The target is an Hpt (histidine phosphotransfer) domain-containing protein from Vibrio alfacsensis. The site is helical and mixes hydrophobic side chains with polar and charged ones. The binder is a 119-residue nanobody, numbered sequentially along its chain. All structures and binding effects here are computed, not measured.

Target sequence: MSDEGVTKMIKTWIKRLWTTNNVEDRPQANSHKKESDVMESKNDYLINHDTIDQIVKDTSIEILPLLIENYLEEATLRSDNILKALDKQDFETLEFEAHTLGSTSLAMGATGLGLLARKIETACLNGTPTKALEHRMEFQQLAEQSKLAFSKILEQAKTE

Starting binder, the first working design: EVQLQESGGGLVQAGGSLRLSCAASGRIFILLAMGWFRQAPGKEREFVAEIAWIKGPTYYADSVKGRFTISRDNAKNTVYLQMNSLKPEDTAVYYCAALIFVSGLTVYWGQGTQVTVSS

Modelled complex:
């Protein structure tokens, strides 16, 4: 299948999903954030906005709510599994869930949650899995903070 | 690397039914949707059905509405296509597709499974 034909199919597929997932007869936001000539002063530990901006550039502003909704569901599942695995000291499950959450969180710009999940994964891999238990309180708090931060972006993306 | 494995194709008489399955495996970051496409000999690949992976609707091509049903099993990363009241014009290679966000949006395709409907 040609690259041009595949691209058209993907755009059509995304358009259907985005349109009916949130269709209402309301004005659509047509604004794109401008590429800034001003250097961003900081990346938020909870959200790397450069990553979010790159996602929008590579896809579209209209896909962002779908991406964030699916990420929040995935992150909630993985975070719950991580907390359960910590409580049961099930280090095999913990390694798997922390790896998965780490990868998806960093890809979406959830920097703090992703890095902490990496620390937990590393403890499991390096023969010191009980050190992962030291992160239990921090992980629970950061997962909730990250969820709230991304939920706010989701609500803003829906109203634009 | 994501891989999609279709199954359930075959030969069936007109009016019959088949159920296609497609399991996604490998590094699946954020699965957004899965769907089915088909390609008859000498024709372009065409959309059949799609299902949003977490939240959202199903969609069907007009030619299959009321006869085909798409469904999913999230625990198994598997999508199904129940095809009822099959017609000779449904004869095609059926491809599973998955819309996945990795470092950008990517569509992954299965190798296809042949469905042949005899009159």
């Amino acid at each position: 299948m040609s690259d041009e034909g595949v691209t058209k199919m993907i755009k059509t597929w995304i358009k259907r999903l985005w349109t009916t997932n949130n269709v209402e007869d309301r004005p659509q936001a047509n604004s794109h954030k401008k590429e800034s000539d001003v250097m961003e002063s900081k990346n938020d530990y909870l959200i790397n906005h450069d990553t979010i901006d790159q996602i929008v550039k590579d896809t579209s502003i209209e896909i962002l709510p779908l991406l964030i909704e699916n990420y929040l569901e995935e992150a909630t599942l993985r975070s719950d599994n991580i907390l359960k695995a910590l409580d049961k000291q099930d280090f095999e499950t913990l390694e798997f869930e922390a790896h998965t959450l780490g990868s998806t969180s960093l890809a979406m710009g959830a920097t703090g949650l992703g890095l902490l999940a990496r620390k937990i994964e590393t403890a499991c891999l390096n023969g010191t899995p009980t050190k992962a238990l030291e992160h239990r309180m921090e992980f629970q708090q950061l997962a909730e903070q990250s969820k709230l931060a991304f939920s706010k972006i989701l609500e803003q993306a829906k109203t634009e | 690397e994501v891989q999609l494995q279709e199954s359930g194709g075959g030969l069936v008489q007109a009016g019959g039914s088949l159920r296609l399955s497609c399991a996604a495996s490998g590094r699946i970051f954020i699965l957004l949707a899965m769907g089915w496409f088909r390609q008859a000999p000498g024709k372009e690949r065409e959309f059949v059905a799609e299902i949003a992976w977490i939240k959202g609707p199903t969609y069907y091509a007009d030619s299959v509405k009321g006869r085909f049903t798409i469904s999913r099993d999230n625990a198994k990363n598997t999508v199904y296509l129940q095809m009822n009241s099959l017609k000779p014009e449904d004869t095609a290679v059926y491809y599973c597709a998955a819309l996945i966000f990795v470092s950008g949006l990517t569509v992954y395709w299965g190798q296809g499974t042949q469905v042949t409907v005899s009159s």

The first mutant combines A33V and G35D. In CDR1, A33 rests against target W13 and L17, while G35 grazes W13. In this model, the swaps appear to weaken binding. No reliable placement emerges, perhaps because bulk and charge fit poorly beside the tryptophan.

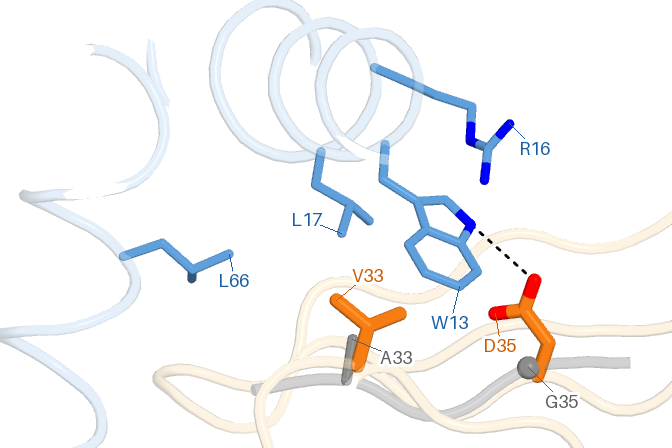
A33V and G35D near target W13, R16 and L17, with old side chains gray, new ones orange and target residues blue. Each close-up shows one of several predicted models, with close polar atoms joined by dashes; a bond that most other predictions lack is treated as absent in the text.

A33P comes next, with L105F in CDR3, where the leucine meets target I14 and T59. For predicted binding, the pair is highly detrimental. The complex is uncertain; proline may distort the backbone, or phenylalanine may crowd its neighbors.

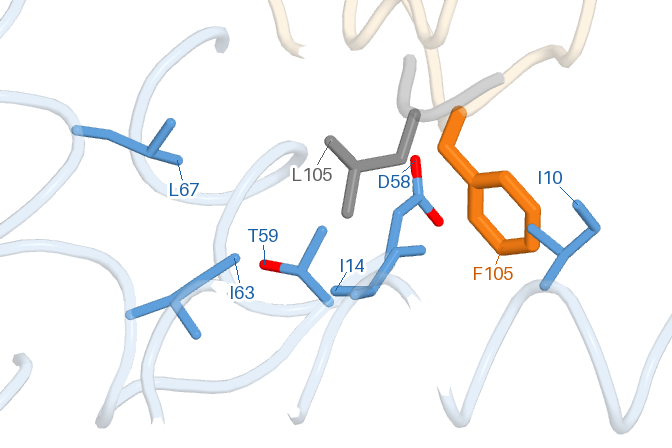
L105F near target I14, T59 and I63.

Another mutant carries E50A, Y59W and V107I. In CDR2, E50 hydrogen-bonds to target W13 and forms a salt bridge with R16, and Y59 hydrogen-bonds to target T20. V107 touches target I10 and W13. The swaps are predicted to weaken binding. With no dependable structure, removal of those polar links is only a plausible cause.

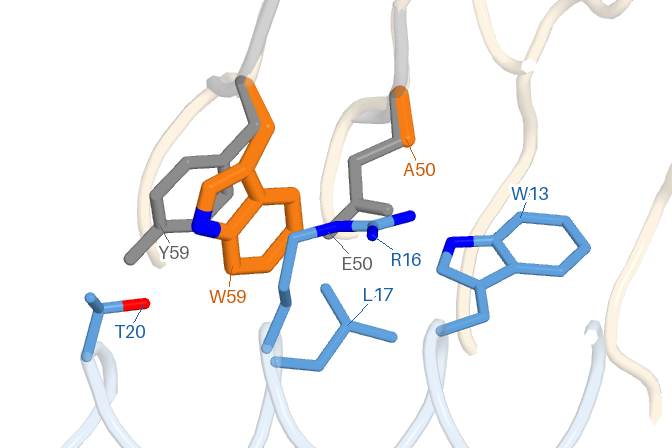
Y59W and E50A, overlaid on the earlier design's pose, near target W13, R16 and T20.

A98L and F101L alter CDR3, where A98 skims target W13 and F101 lies against target I55, L67 and M108. With both introduced, we expect much looser binding. The binder finds no convincing position. Leucine may underfill the ring's hydrophobic patch, or crowd position 98.

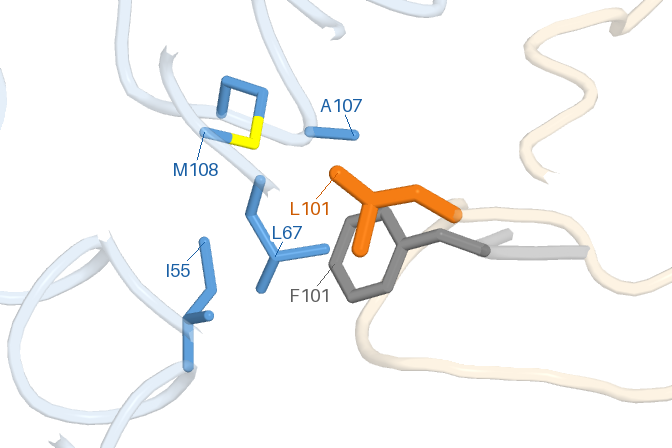
F101L near target I55, L67 and M108.

I28E replaces a CDR1 residue with no lasting target contact, and A52R a CDR2 residue that just reaches target L17. The modelled mutant engages the target more strongly and becomes the working design. E28 hydrogen-bonds to target H99, and R52 to target T20, N21 and the L17 backbone. These longer polar side chains apparently outweigh losses elsewhere, including the salt bridge from binder K55 to target E69.

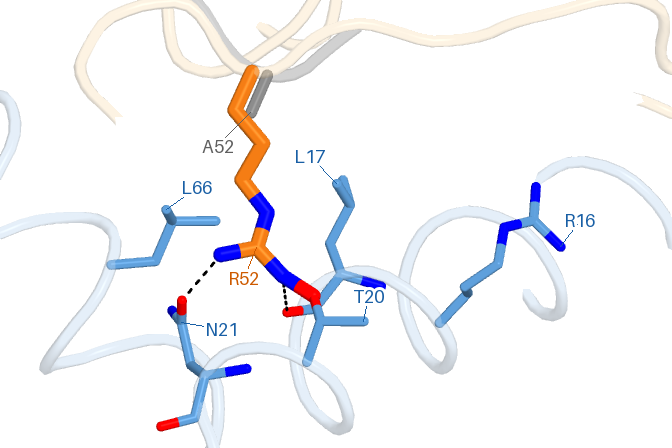
A52R near target L17, T20 and N21.

L105I, T106Q and V107I follow in CDR3. L105 now meets target T59 and I63, V107 meets target I10 and W13, and T106 has no steady partner. The swaps likely make a tighter binder, by prediction, and are kept. Both isoleucines retain the same partners and Q106 gains none, so the contacts do not explain the improvement.

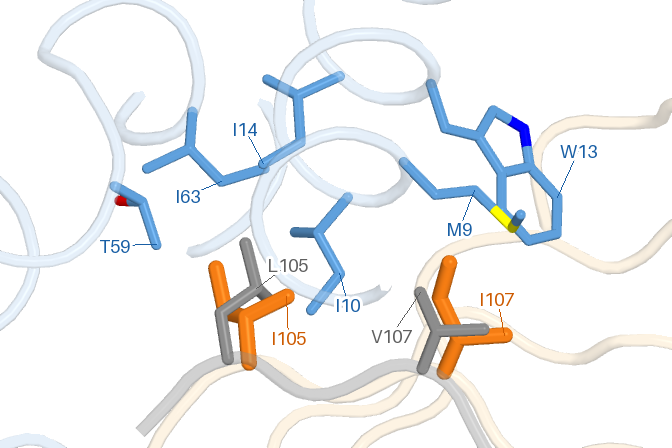
V107I and L105I near target I10, W13, T59 and I63.

The next mutant has I30E, V102M and S103R. In CDR1, I30 sits against target N70, Y71 and T104; the two CDR3 residues brush target A107. In the model, the swaps leave the binder much worse at binding. Its placement is unresolved, and burying a charge at position 30 may be costly.

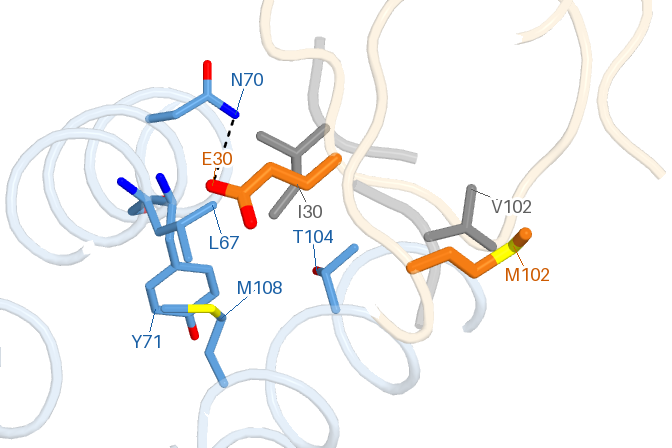
I30E and V102M, with target N70, Y71 and T104.

P57S and Y59I in CDR2 accompany S103G and G104S in CDR3. P57 touches target T20, Y59 touches target R16 and T20, and the other two contribute little contact. The set is beneficial for computed binding and is carried forward. S57 hydrogen-bonds to target N21 as R52 loses that bond, I59 keeps the tyrosine's partners, and binder L32 gains target L66. Subtle repacking may be responsible.

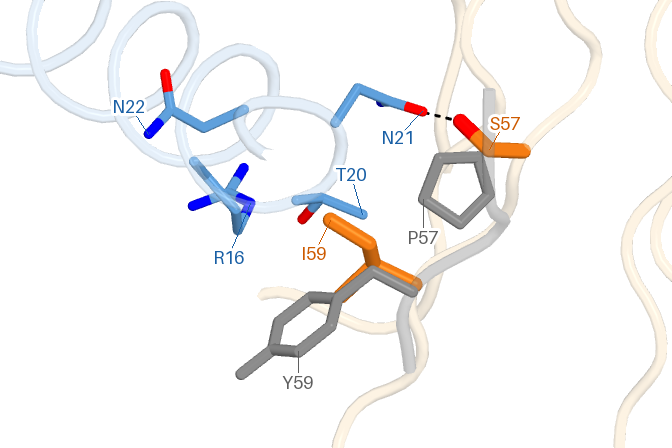
Y59I and P57S near target R16, T20 and N21.

L99A and F101Y change two hydrophobic CDR3 residues: L99 contacts target I10 and W13, and F101 contacts target I55, L67, A107 and M108. The pair is predicted to weaken binding sharply. No trustworthy complex results. Alanine could leave a cavity, while tyrosine brings a hydroxyl to a nonpolar patch.

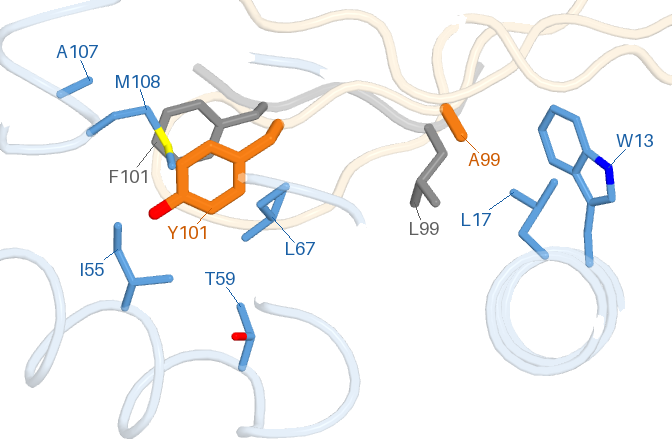
F101Y and L99A near target W13, I55, L67 and M108.

L32Y is paired with I59L. In CDR1, L32 nestles against target L66, L67 and N70, while I59 covers target R16 and T20. Introducing both gives much looser predicted binding. The arrangement is uncertain, but the bulky tyrosine seems the likelier disruption.

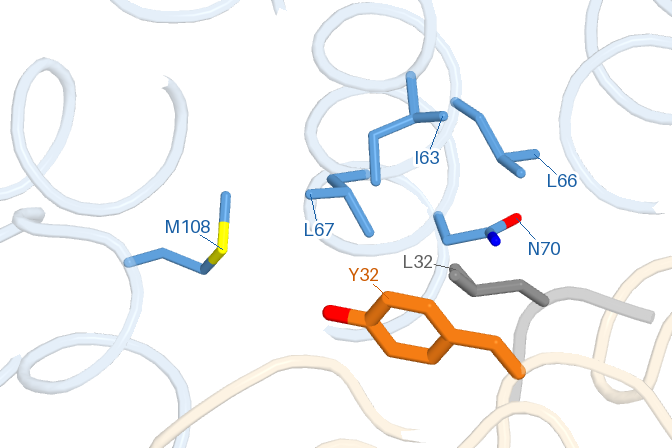
L32Y near target L66, L67 and N70.

L32F addresses the same leucine, together with I54Q and S57T in CDR2. I54 lies on target N70 and E73, and S57 bonds to target N21. This mutant engages the target far less strongly in the model. F32 loses target L66, Q54 loses N70, and T57 holds no steady contact. A ring may fit position 32 poorly, though all three swaps shed contacts.

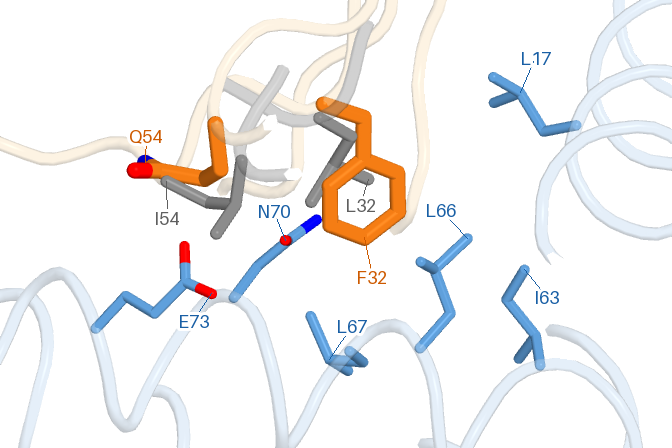
L32F and I54Q near target L66, L67, N70 and E73.

L31I, K55R and I105L span all three loops. The L31 backbone hydrogen-bonds to target N70, K55 again pairs with target E69, and I105 meets target I10, T59 and I63. The predicted result is a looser binder. L105 keeps its partners, but I31 loses the backbone bond. R55 adds a salt bridge to target D25 yet approaches the like-charged K158, which may offset that gain.

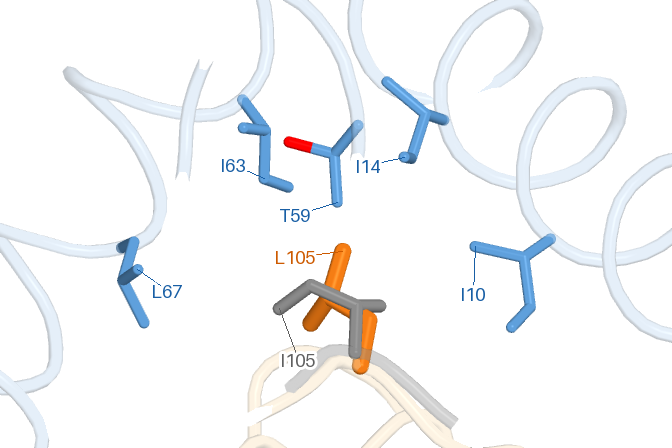
I105L near target I10, T59 and I63.

I105L recurs with Q106D, where the glutamine only brushes target I10. In this model, the swaps appear to worsen binding. L105 adds target I14 and D106 skims target V6 and I10, while binder L32 loses target L66. Charge near hydrophobic residues may hurt, or position 105 may prefer isoleucine; neither swap is tested alone.

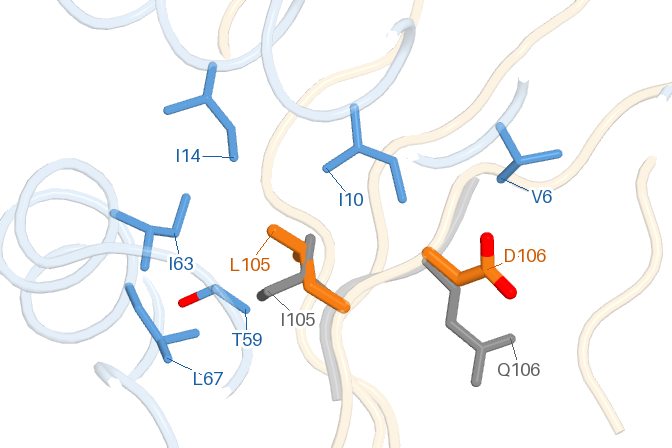
I105L and Q106D near target V6, I10, I14 and T59.

A further mutant combines I30Y, L32W, E50Y and F101M. I30 and L32 flank target N70, E50 holds target W13 and R16, and F101 covers the patch around target L67. Together the swaps are strongly detrimental to modelled binding. The binder shifts: W32 hydrogen-bonds to target E74, but Y50 abandons W13 and R16, and M101 loses target I55 and L67. The added rings probably cannot fit the original arrangement.

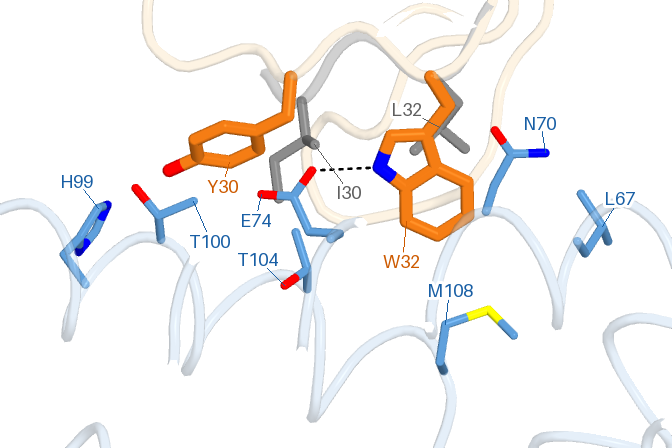
L32W and I30Y, with the old binder overlaid on the new pose, near target N70, E74, T100 and T104.

R27S, L31F and I105T replace residues that contact target H99, N70 and the I10/T59/I63 patch, respectively. They are predicted to weaken binding greatly. No credible placement is found; the smaller, polar threonine may cover its largely hydrophobic patch poorly.

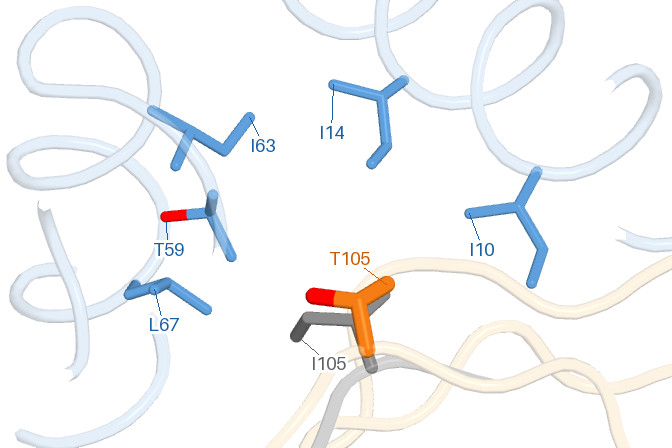
I105T near target I10, T59 and I63.

I54V, K55G and V102D replace an isoleucine on target N70 and E73, the lysine paired with target E69, and a valine without a steady partner. With these swaps we expect tighter binding, and they are retained. V54 keeps both partners, G55 has none, and D102 grazes target A107. Binder R52 forms a salt bridge with E69 in this design, which may make the lysine dispensable.

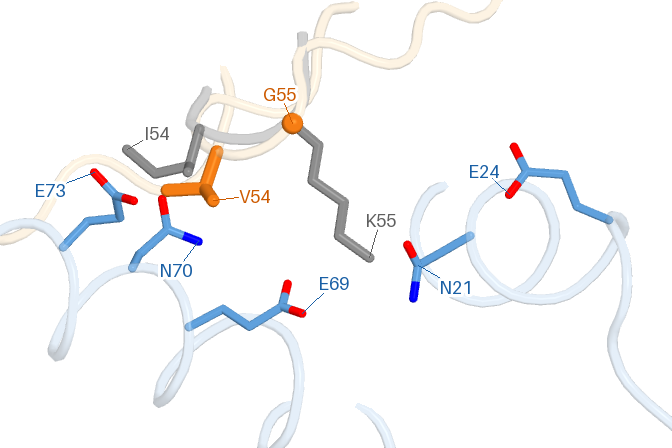
I54V and K55G near target E69, N70 and E73.

This mutant is the best overall, with a confidently modelled interface and far better predicted binding than the start. It carries I28E, A52R, I54V, K55G, P57S, Y59I, V102D, S103G, G104S, L105I, T106Q and V107I.

Final binder: EVQLQESGGGLVQAGGSLRLSCAASGREFILLAMGWFRQAPGKEREFVAEIRWVGGSTIYADSVKGRFTISRDNAKNTVYLQMNSLKPEDTAVYYCAALIFDGSIQIYWGQGTQVTVSS

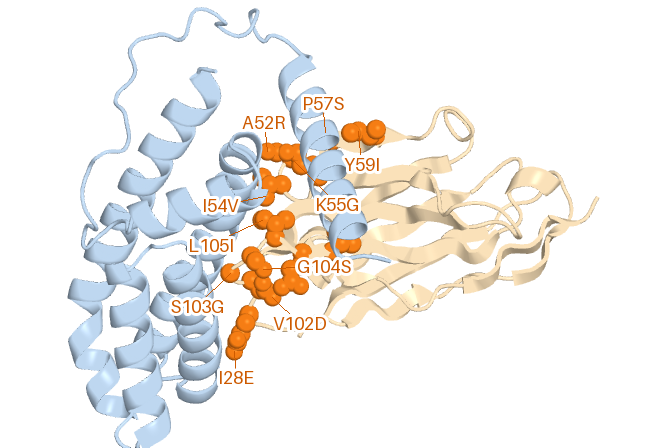
The final complex, with the target pale blue, the binder pale orange and side chains that differ from the start as orange spheres.

The predictions favor a closely fitted hydrophobic interface, although every swap comes in a group and individual preferences remain inferred. Binder A33, L99 and I107, helped by framework F37, surround target W13. Binder I30 and L32 supply aliphatic contacts around target N70, F101 covers target I55, L67 and M108, and I105 meets target I10, T59 and I63.

Polar contacts complete the favored surface: an acid at binder position 50 for target W13 and R16, another at 28 for target H99, and arginine at 52 for target N21 and E69. The predictions argue against mutants that put rings at binder position 32, enlarge A33, charge position 30, shrink L99, or replace E50 or F101.